# Reshaping an antibody interface with IscX

The target is the Fe-S cluster assembly protein IscX from Anaerolineae.

Target sequence: MSHQPDCEPLTWEGTHALALALHEAHPQVNLDEVSLEQLRQWVLALPCFVDDPALAHEGLLMAVLREWLEIVLEEAVSR

Starting antibody Fv, numbered sequentially along each chain: VH: QVQLLESGAELARPGASVKLSCKASGYTFTGDSMQWVRQRPGQGLEWIGAIDPKNGNPRYSQKFKGKATLTADTSSSTASMQLSSLASEDSAVYYCARSQAVITYWGQGTSVTVSS VL: DIQMTQSPSSLSASLGGKVTITCKANQDIYGFLAWYQHKPGKGPRLLIYYSSRLQSGISSRFSGSGSGRDYSFSISNLEPEDAATYYCLQSSSRIRTFGGGTKLEIK

Predicted starting complex, target first:
């Protein structure tokens, strides 16, 4: 029997998975308006996020933001 | 289709103020920020500022603080920029542009001429 | 505000050739850099975003690369319509900054 968690675990290394979860939680986001501290708070608030908050340095947060930007732009192109 | 309809050319005297408008259509106005950029004759592009239409919060480059005031009216899908205390160096073409993450669509520009 | 230094300020090149333009930031911008083409009488046109991603509908003759503070933009197999002014724009901060521009003339 497969285990029945609500979601798959999210970690800092899974930057694309984080970006998808963030976009699901904030589908009308304007990325121009998101500070890195806001981004950090949103990641830590994700229900399935299970990684160490102390690892949230600037370079890592920018990588998550880059993945989120790619999702937003792919949606715009496909319209 | 996306459209940014900018207001018409402005002729002003030194010390006056002008208000430029940018009416958006073809997308959800509150979903994207509105950017403002200028180009003086013979000069490069200068980023002025941006506004989040959802909450009306503007931000400005240091150079344009006190010069530009950005507003947005969600009921008319219109972003506006007021330029105050006009001087000859404010003569330029002013662009509005939309961005969600990258500036992807630009208006055609509004000419402002400041002369005595 | 982040400072962007774009080089060269002007450039002349032959049809079919290749040119390279650079932008340097005074701090890490983490690849949040776009390249725009601007022709008189028109609004700017997005060519490259996130340092190296080609915008939809833009020719693959345009390319970008770089990381950290140092970024490059190239046009290969130059065509007459490539005559324009090119700008980098950083967006790593909520305050954006253009480079000074590079005017490209085609001989």
């Amino acid at each position: 029997m497969s285990h029945q968690p609500d979601c798959e675990p999210l970690t800092w290394e899974g930057t694309h998975a984080l970006a998808l979860a963030l976009h699901e939680a904030h589908p009308q986001v304007n990325l121009d308006e998101v500070s890195l501290e806001q981004l950090r708070q949103w990641v830590l608030a994700l229900p399935c996020f299970v990684d160490d908050p102390a690892l949230a340095h600037e370079g890592l947060l920018m990588a998550v933001l880059r993945e989120w930007l790619e999702i937003v732009l792919e949606e715009a192109v496909s319209r | 289709q996306v459209q940014l309809l900018e207001s018409g050319a402005e002729l002003a005297r030194p010390g006056a103020s002008v208000k430029l408008s940018c009416k958006a259509s073809g997308y959800t106005f509150t979903g994207d920020s509105m950017q403002w950029v200028r180009q003086r004759p013979g000069q490069g592009l200068e980023w002025i500022g941006a506004i989040d239409p959802k909450n009306g919060n503007p931000r400005y480059s240091q150079k344009f603080k006190g010069k530009a005031t950005l507003t947005a009216d969600t009921s008319s899908s219109t972003a506006s920029m007021q330029l105050s205390s006009l001087a000859s160096e404010d003569s330029a073409v002013y662009y509005c542009a939309r961005s969600q993450a990258v500036i992807t669509y630009w208006g055609q520009g509004t000419s402002v001429t400041v002369s005595s | 505000d982040i400072q962007m230094t774009q080089s060269p300020s002007s450039l002349s090149a032959s049809l079919g050739g290749k040119v390279t333009i650079t932008c340097k930031a005074n701090q890490d911008i983490y690849g949040f850099l776009a390249w725009y083409q601007h022709k008189p009488g028109k609004g700017p046109r997005l060519l490259i975003y996130y340092s190296s991603r080609l915008q939809s509908g833009i020719s693959s003759r345009f390319s970008g690369s770089g990381s950290g503070r140092d970024y490059s933009f190239s046009i290969s197999n130059l065509e007459p319509e490539d005559a324009a002014t090119y700008y980098c724009l950083q967006s790593s901060s909520r305050i954006r900054t253009f480079g000074g521009g590079t005017k490209l003339e085609i001989k």

All structures and binding effects described here are computed predictions, and none has been measured.

## The target loop around Asp32 and Glu33

What does heavy-chain p.Gly31Ser + p.Ala101Leu do? Gly31, in CDR-H1, grazes target Val29 and Asn30, while Ala101, in CDR-H3, rests against target Leu31 and Leu69.

Result: The mutant outperforms the starting design in silico and becomes the parent sequence. Ser31 stays peripheral. Leu101 keeps alanine's contacts, reaches target Leu65 and makes a backbone hydrogen bond to target Asp32. A larger nonpolar side chain probably fills this leucine patch better, although neither replacement is tested alone and nearby hydrogen bonds also shift.

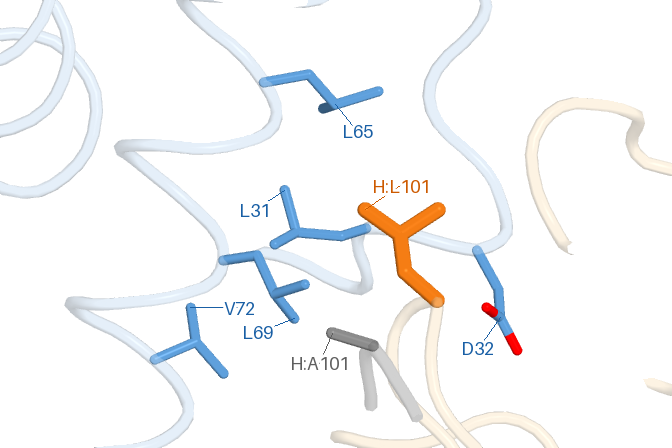
Heavy-chain p.Ala101Leu with target Leu31, Asp32, Leu65, Leu69 and Val72; close-ups show the old side chain in gray, the new in orange and the target in blue. Dashes in these pictures mark polar contacts in a single prediction; the text goes by what most predictions agree on, which may be fewer bonds.

What follows from heavy-chain p.Ser99Arg + light-chain p.Arg94Gly? Ser99, in CDR-H3, hydrogen-bonds to target Asp32. Arg94, in CDR-L3, bonds to that residue's backbone and forms a salt bridge with target Glu33.

Result: The pair is predicted to be severely damaging and is dropped. The mutant cannot be placed reliably on the target, so its contacts are unknown. Arginine may be too bulky for the serine's place, and glycine cannot supply a salt bridge; either could be responsible.

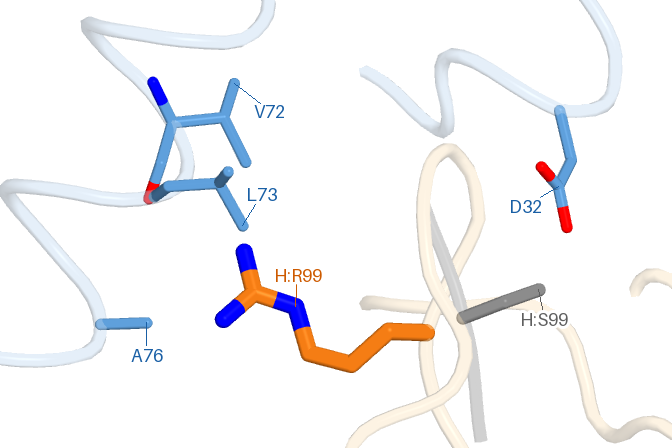
Heavy-chain p.Ser99Arg, laid onto the parent's pose, with target Asp32, Val72, Leu73 and Ala76.

How does heavy-chain p.Ser33Thr + light-chain p.Ser52Asp fare? Ser33, in CDR-H1, hydrogen-bonds to target Asn30, Asp32 and Glu33. Ser52, in CDR-L2, has no lasting contact with the target.

Result: This combination is predicted to be advantageous, and both replacements join the parent sequence. Thr33 keeps the bonds to Asn30 and Glu33 and still lies against Asp32, though both it and heavy-chain Gln35 lose their bonds to that residue. Light-chain Asp52 has no regular partner in this model. The contacts do not explain the gain.

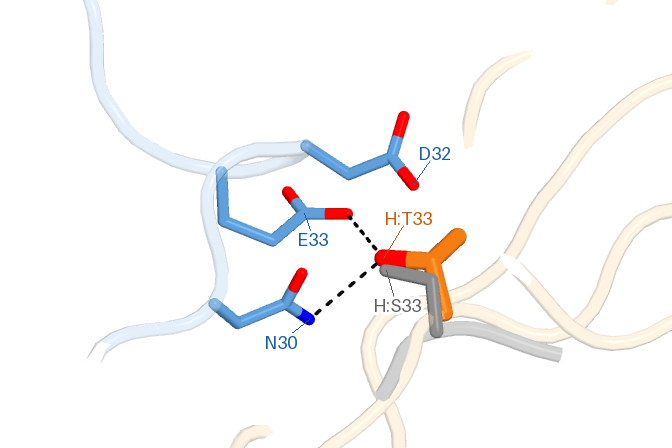
Heavy-chain p.Ser33Thr with target Asn30, Asp32 and Glu33.

What is the effect of heavy-chain p.Asp52Asn? This CDR-H2 aspartate lies against target Glu33, putting like charges close together.

Result: The mutant underperforms in silico and is set aside. Asn52 still touches Glu33, and heavy-chain Thr33 regains its bond to target Asp32. Removing a repulsion would ordinarily help, so these contacts leave the loss unexplained.

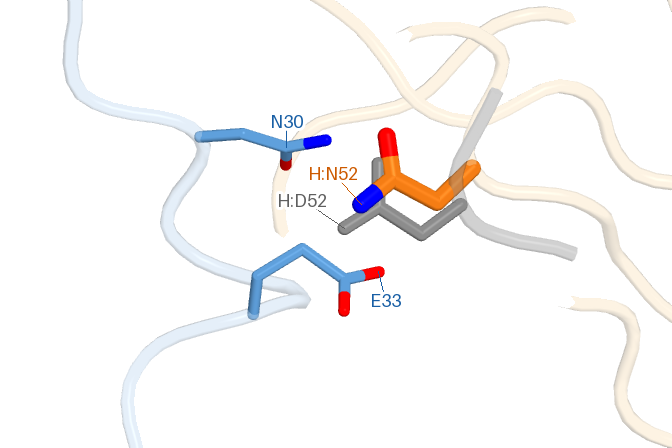
Heavy-chain p.Asp52Asn with target Asn30 and Glu33.

And heavy-chain p.Asp52Tyr? Here the same aspartate beside target Glu33 gives way to an aromatic ring.

Result: Tyrosine is predicted to be damaging, so aspartate stays. Tyr52 touches target Asn30 as well as Glu33, and heavy-chain Ser31 gains a backbone hydrogen bond to Asn30. Neither the added contact nor the lost charge translates into a benefit.

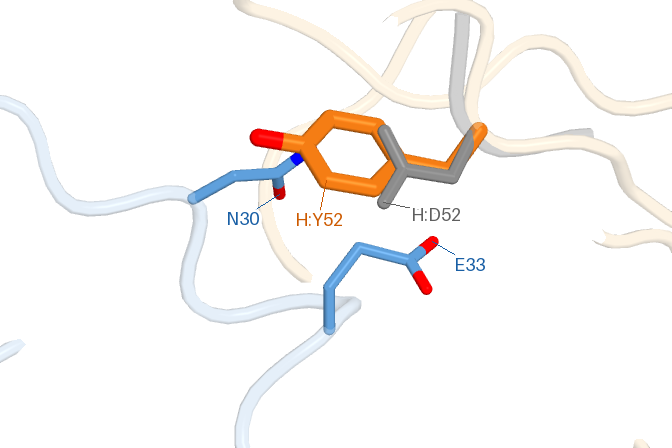
Heavy-chain p.Asp52Tyr with target Asn30 and Glu33.

What comes of heavy-chain p.Leu101Ile + light-chain p.Arg96His? Leu101 sits among target Leu31, Leu65 and Leu69, and Arg96, in CDR-L3, forms a salt bridge with target Asp32.

Result: The parent sequence outperforms this mutant in silico and is retained. Ile101 preserves leucine's contacts, whereas His96 only brushes Asp32. Histidine is shorter and usually neutral, making the lost salt bridge the likelier cause, though isoleucine's shape could contribute.

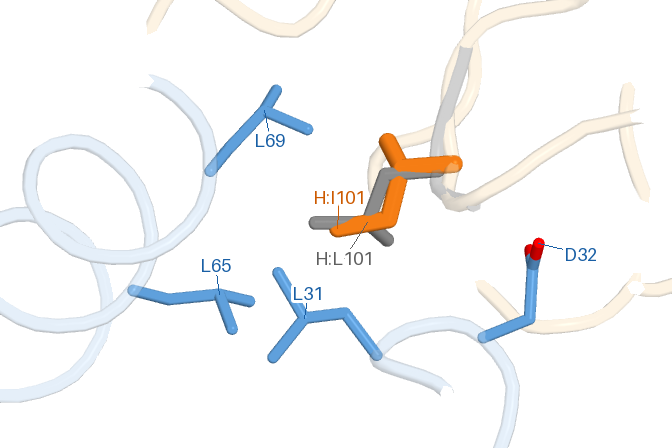
Heavy-chain p.Leu101Ile with target Leu31, Asp32, Leu65 and Leu69.

## The helical face and the edges of the site

How does light-chain p.Tyr30Phe + p.Ser92Leu compare? Tyr30, in CDR-L1, covers target Glu58, Gly59 and Met62, while Ser92, in CDR-L3, just reaches Met62.

Result: The replacements are predicted to be damaging together, and neither is kept. Leu92 settles against Met62, but Phe30 loses Gly59. Light-chain Phe32 also leaves target Arg66, and heavy-chain Arg59 loses a salt bridge to target Asp32. The missing hydroxyl or the added bulk may alter how the antibody sits.

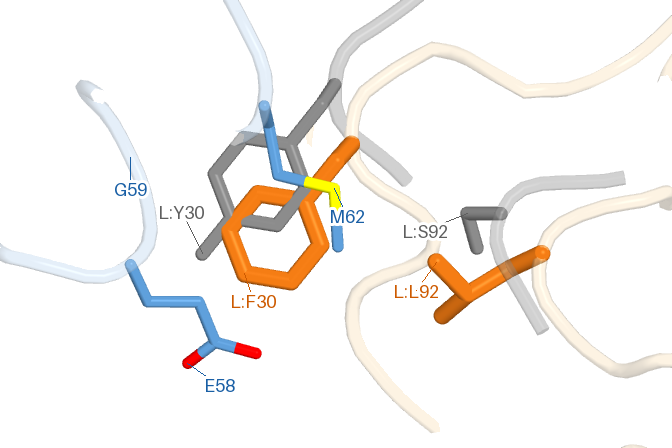
Light-chain p.Tyr30Phe + p.Ser92Leu with target Glu58, Gly59 and Met62.

What happens with heavy-chain p.Thr104Phe? This CDR-H3 threonine makes only glancing contact with target Leu73.

Result: Phenylalanine is predicted to be advantageous and enters the parent sequence. It makes no persistent target contact itself. Instead, heavy-chain Ile103 now meets target Leu73 and light-chain Tyr50 meets target Leu69, while heavy-chain Arg59 and Gln100 give up some contacts with the target loop. The effect seems indirect, perhaps a repositioning of CDR-H3 that improves nonpolar packing along the helix.

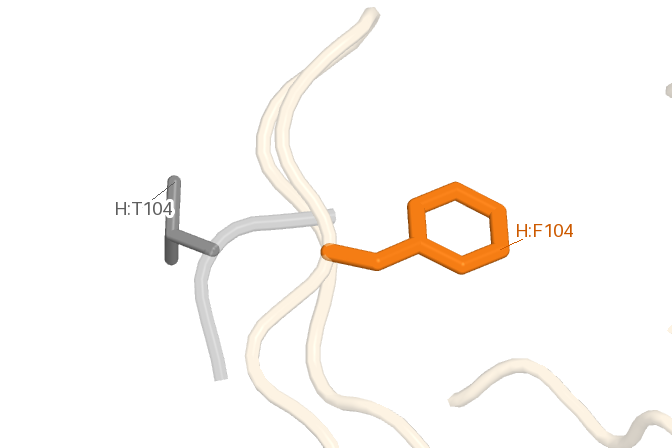
Heavy-chain p.Thr104Phe, with the old binder laid onto the new pose and no target residue close enough to draw.

What does heavy-chain p.Asp32Tyr + p.Asp52Asn bring? The antibody's Asp32, in CDR-H1, skims target Asn30, and its Asp52 still adjoins target Glu33.

Result: The pair is predicted to be tolerated, with no clear gain, and the parent sequence stands. Tyr32 remains marginal and Asn52 keeps touching Glu33. Neither acidic side chain appears essential in this background.

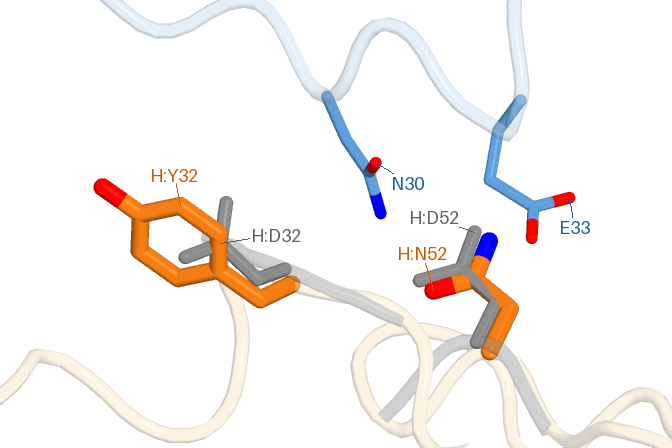
Heavy-chain p.Asp32Tyr + p.Asp52Asn with target Asn30 and Glu33.

How does the interface respond to heavy-chain p.Val102Pro + light-chain p.Phe32Tyr? Val102, in CDR-H3, lightly touches target Leu69. Phe32, in CDR-L1, lies across target Met62, Leu65 and Arg66.

Result: In silico, the mutant underperforms and is discarded. Tyr32 gains hydrogen bonds to the target helix and trades Leu65 for Leu69, while Pro102 reaches target Leu73. However, heavy-chain Leu101 loses target Leu31 and its backbone bond to target Asp32, and heavy-chain Ile103 loses Leu73. Proline may distort CDR-H3, or the new hydroxyl may displace the helix.

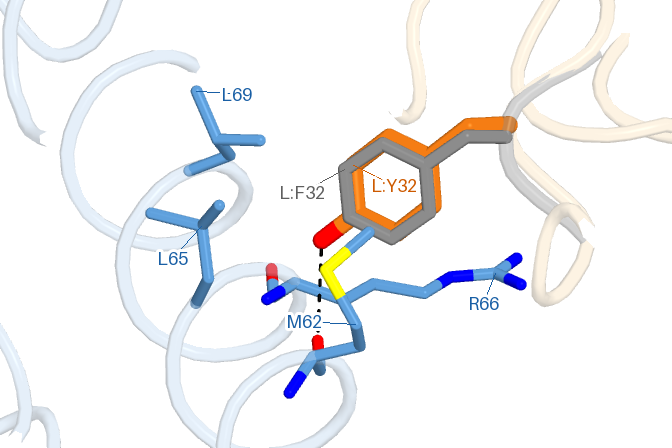
Light-chain p.Phe32Tyr with target Met62, Leu65, Arg66 and Leu69.

What about light-chain p.Gly31Pro + p.Tyr50Leu? Gly31, in CDR-L1, has no consistent target partner. Tyr50, in CDR-L2, lies against target Arg66 and Leu69, with a backbone hydrogen bond to Arg66.

Result: This pairing is predicted to be damaging and goes no further. Pro31 touches Arg66, and Leu50 keeps the packing but not the bond. Light-chain Tyr30 now bonds to Arg66 and abandons target Glu58, Gly59 and Met62. That lost coverage may be the cost, possibly because proline constrains the loop.

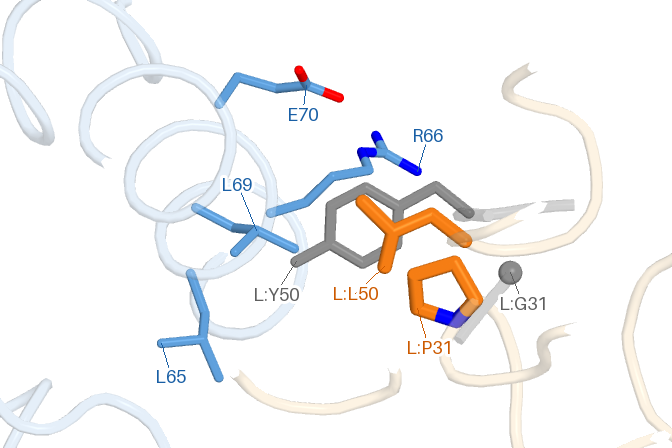
Light-chain p.Gly31Pro + p.Tyr50Leu with target Leu65, Arg66, Leu69 and Glu70.

## The heavy-chain aspartates near target Asn30 and Glu33

What does heavy-chain p.Asp52Asn do alone, now that the parent sequence carries Phe104? The aspartate still sits against target Glu33.

Result: This time it is predicted to be tolerated, but is not adopted. Asn52 keeps the contact without the repulsion, as before. The contacts do not reveal why the earlier penalty disappears, and in neither background does neutralizing this residue help.

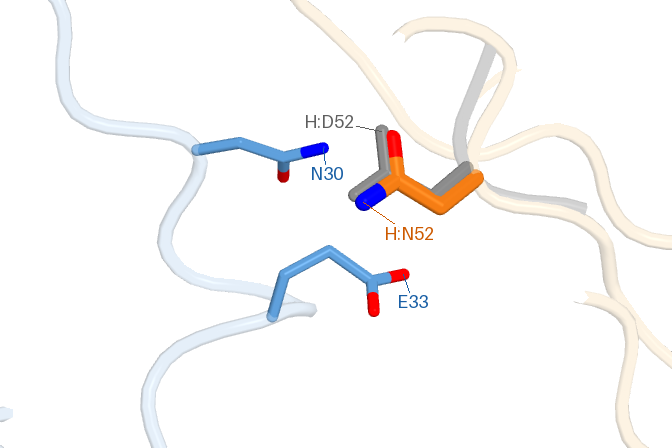
Heavy-chain p.Asp52Asn with target Asn30 and Glu33.

And heavy-chain p.Asp32Tyr by itself? The original residue hardly reaches target Asn30.

Result: The mutant matches the parent sequence in silico, so aspartate remains. Tyrosine's contact is equally faint, suggesting that this position contributes little to the interface.

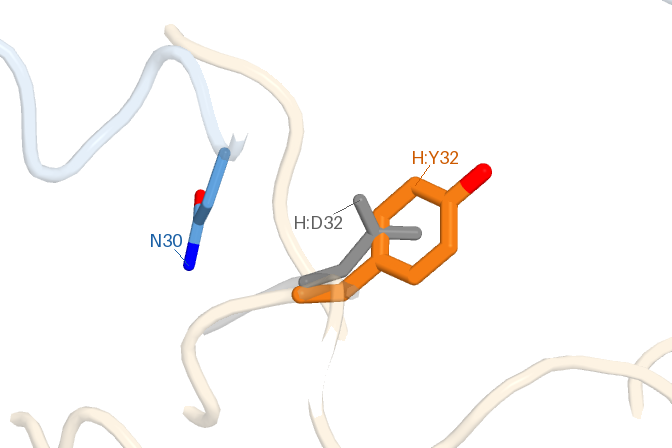
Heavy-chain p.Asp32Tyr with target Asn30.

## CDR-H3 and the target's leucine patch

What is the outcome of heavy-chain p.Val102Leu + p.Tyr105Gln? These CDR-H3 residues graze target Leu69 and Leu73, respectively.

Result: Together they are predicted to be tolerated, and the parent sequence is unchanged. Leu102 still only brushes Leu69, Gln105 has no lasting contact, and heavy-chain Leu101 adds packing against target Asp32. Both replaced positions are probably too peripheral to matter much.

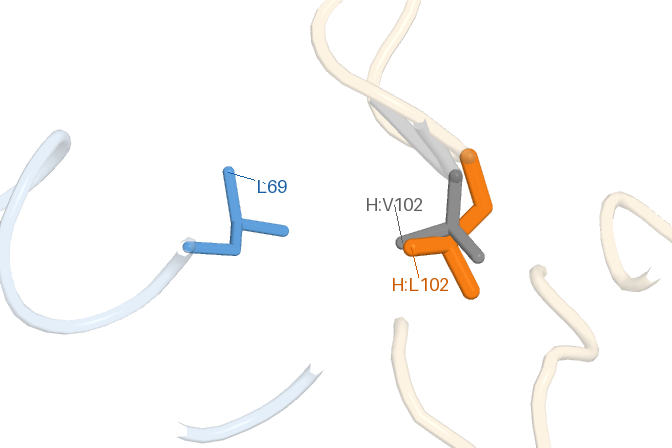
Heavy-chain p.Val102Leu with target Leu69.

How does heavy-chain p.Leu101Glu perform? In this parent sequence, Leu101 touches target Leu31 and Leu69 and makes a backbone bond to target Asp32.

Result: Glutamate underperforms in silico and is not kept. The backbone bond survives, but the side chain leaves Leu31 to lie along target Leu69, Val72 and Leu73, and heavy-chain Ile103 loses Leu73. A carboxylate probably suits these nonpolar surroundings poorly, especially near acidic Asp32.

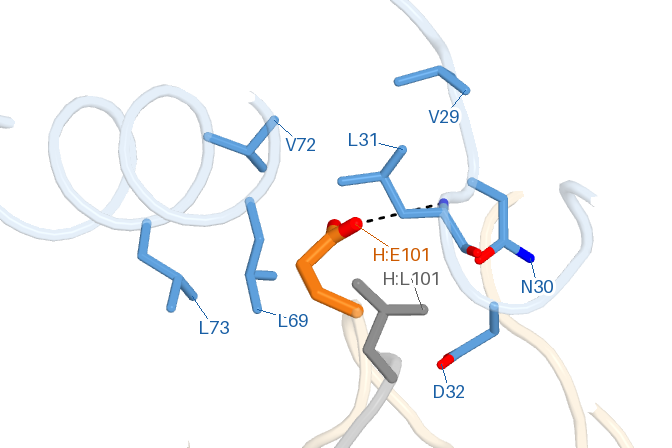
Heavy-chain p.Leu101Glu, with the old binder laid onto the new pose, beside target Leu31, Asp32, Leu69, Val72 and Leu73.

What does heavy-chain p.Leu101Val + light-chain p.Arg53Asn change? Leu101 spans target Leu31 and Leu69. Arg53, in CDR-L2, forms a salt bridge with target Glu70 but also lies near positively charged target Arg66.

Result: The combination is predicted to be tolerated and does not displace the parent sequence. Val101 retains leucine's contacts, while Asn53 only skims Arg66 and Glu70. Losing an attraction and a repulsion together may roughly cancel out.

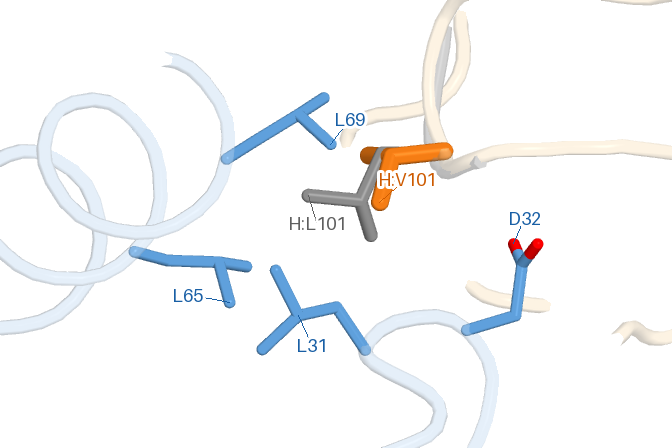
Heavy-chain p.Leu101Val with target Leu31, Asp32, Leu65 and Leu69.

## The best design

The best design combines heavy-chain p.Gly31Ser + p.Ser33Thr + p.Ala101Leu + p.Thr104Phe with light-chain p.Ser52Asp. It outperforms the starting design by a wide margin in silico, with a confidently predicted interface. In this model, light-chain Asp52 forms a salt bridge with target Arg66, a contact not evident when it was introduced.

Final sequence: VH: QVQLLESGAELARPGASVKLSCKASGYTFTSDTMQWVRQRPGQGLEWIGAIDPKNGNPRYSQKFKGKATLTADTSSSTASMQLSSLASEDSAVYYCARSQLVIFYWGQGTSVTVSS VL: DIQMTQSPSSLSASLGGKVTITCKANQDIYGFLAWYQHKPGKGPRLLIYYSDRLQSGISSRFSGSGSGRDYSFSISNLEPEDAATYYCLQSSSRIRTFGGGTKLEIK

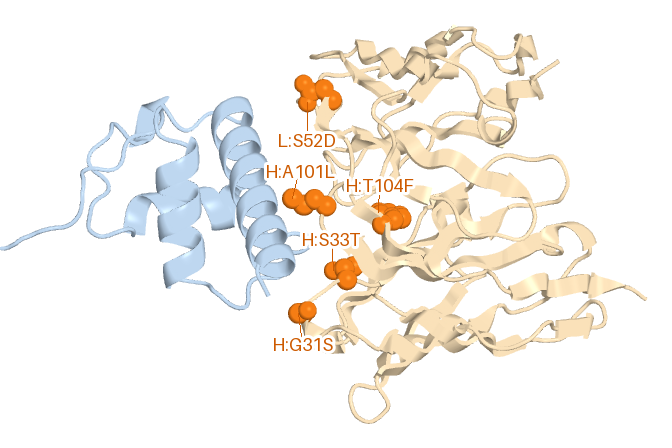
The final complex, with the target in pale blue, the binder in pale orange and side chains that differ from the start as orange spheres.

## What this target wants from a binder

At the target's acidic loop, the predictions favor small hydroxyl side chains, heavy-chain Thr33 and Ser99, backed by positive charge: light-chain Arg96 for target Asp32 and heavy-chain Arg59 for target Glu33.

Over target Leu31, Leu69 and Leu73, they favor nonpolar side chains at heavy-chain 101 and 103, apparently helped indirectly by Phe104. Along the helix from target Glu58 to Leu73, they favor keeping light-chain Tyr30, Phe32, Tyr49 and Tyr50, with light-chain Asp52 facing target Arg66.

The predictions argue against glutamate at heavy-chain 101 and tyrosine at heavy-chain 52, where asparagine also brings no gain. Less certainly, because the evidence comes from paired replacements, they discourage bulk at heavy-chain 99, removal of light-chain Arg94 or Arg96, and proline at heavy-chain 102 or light-chain 31.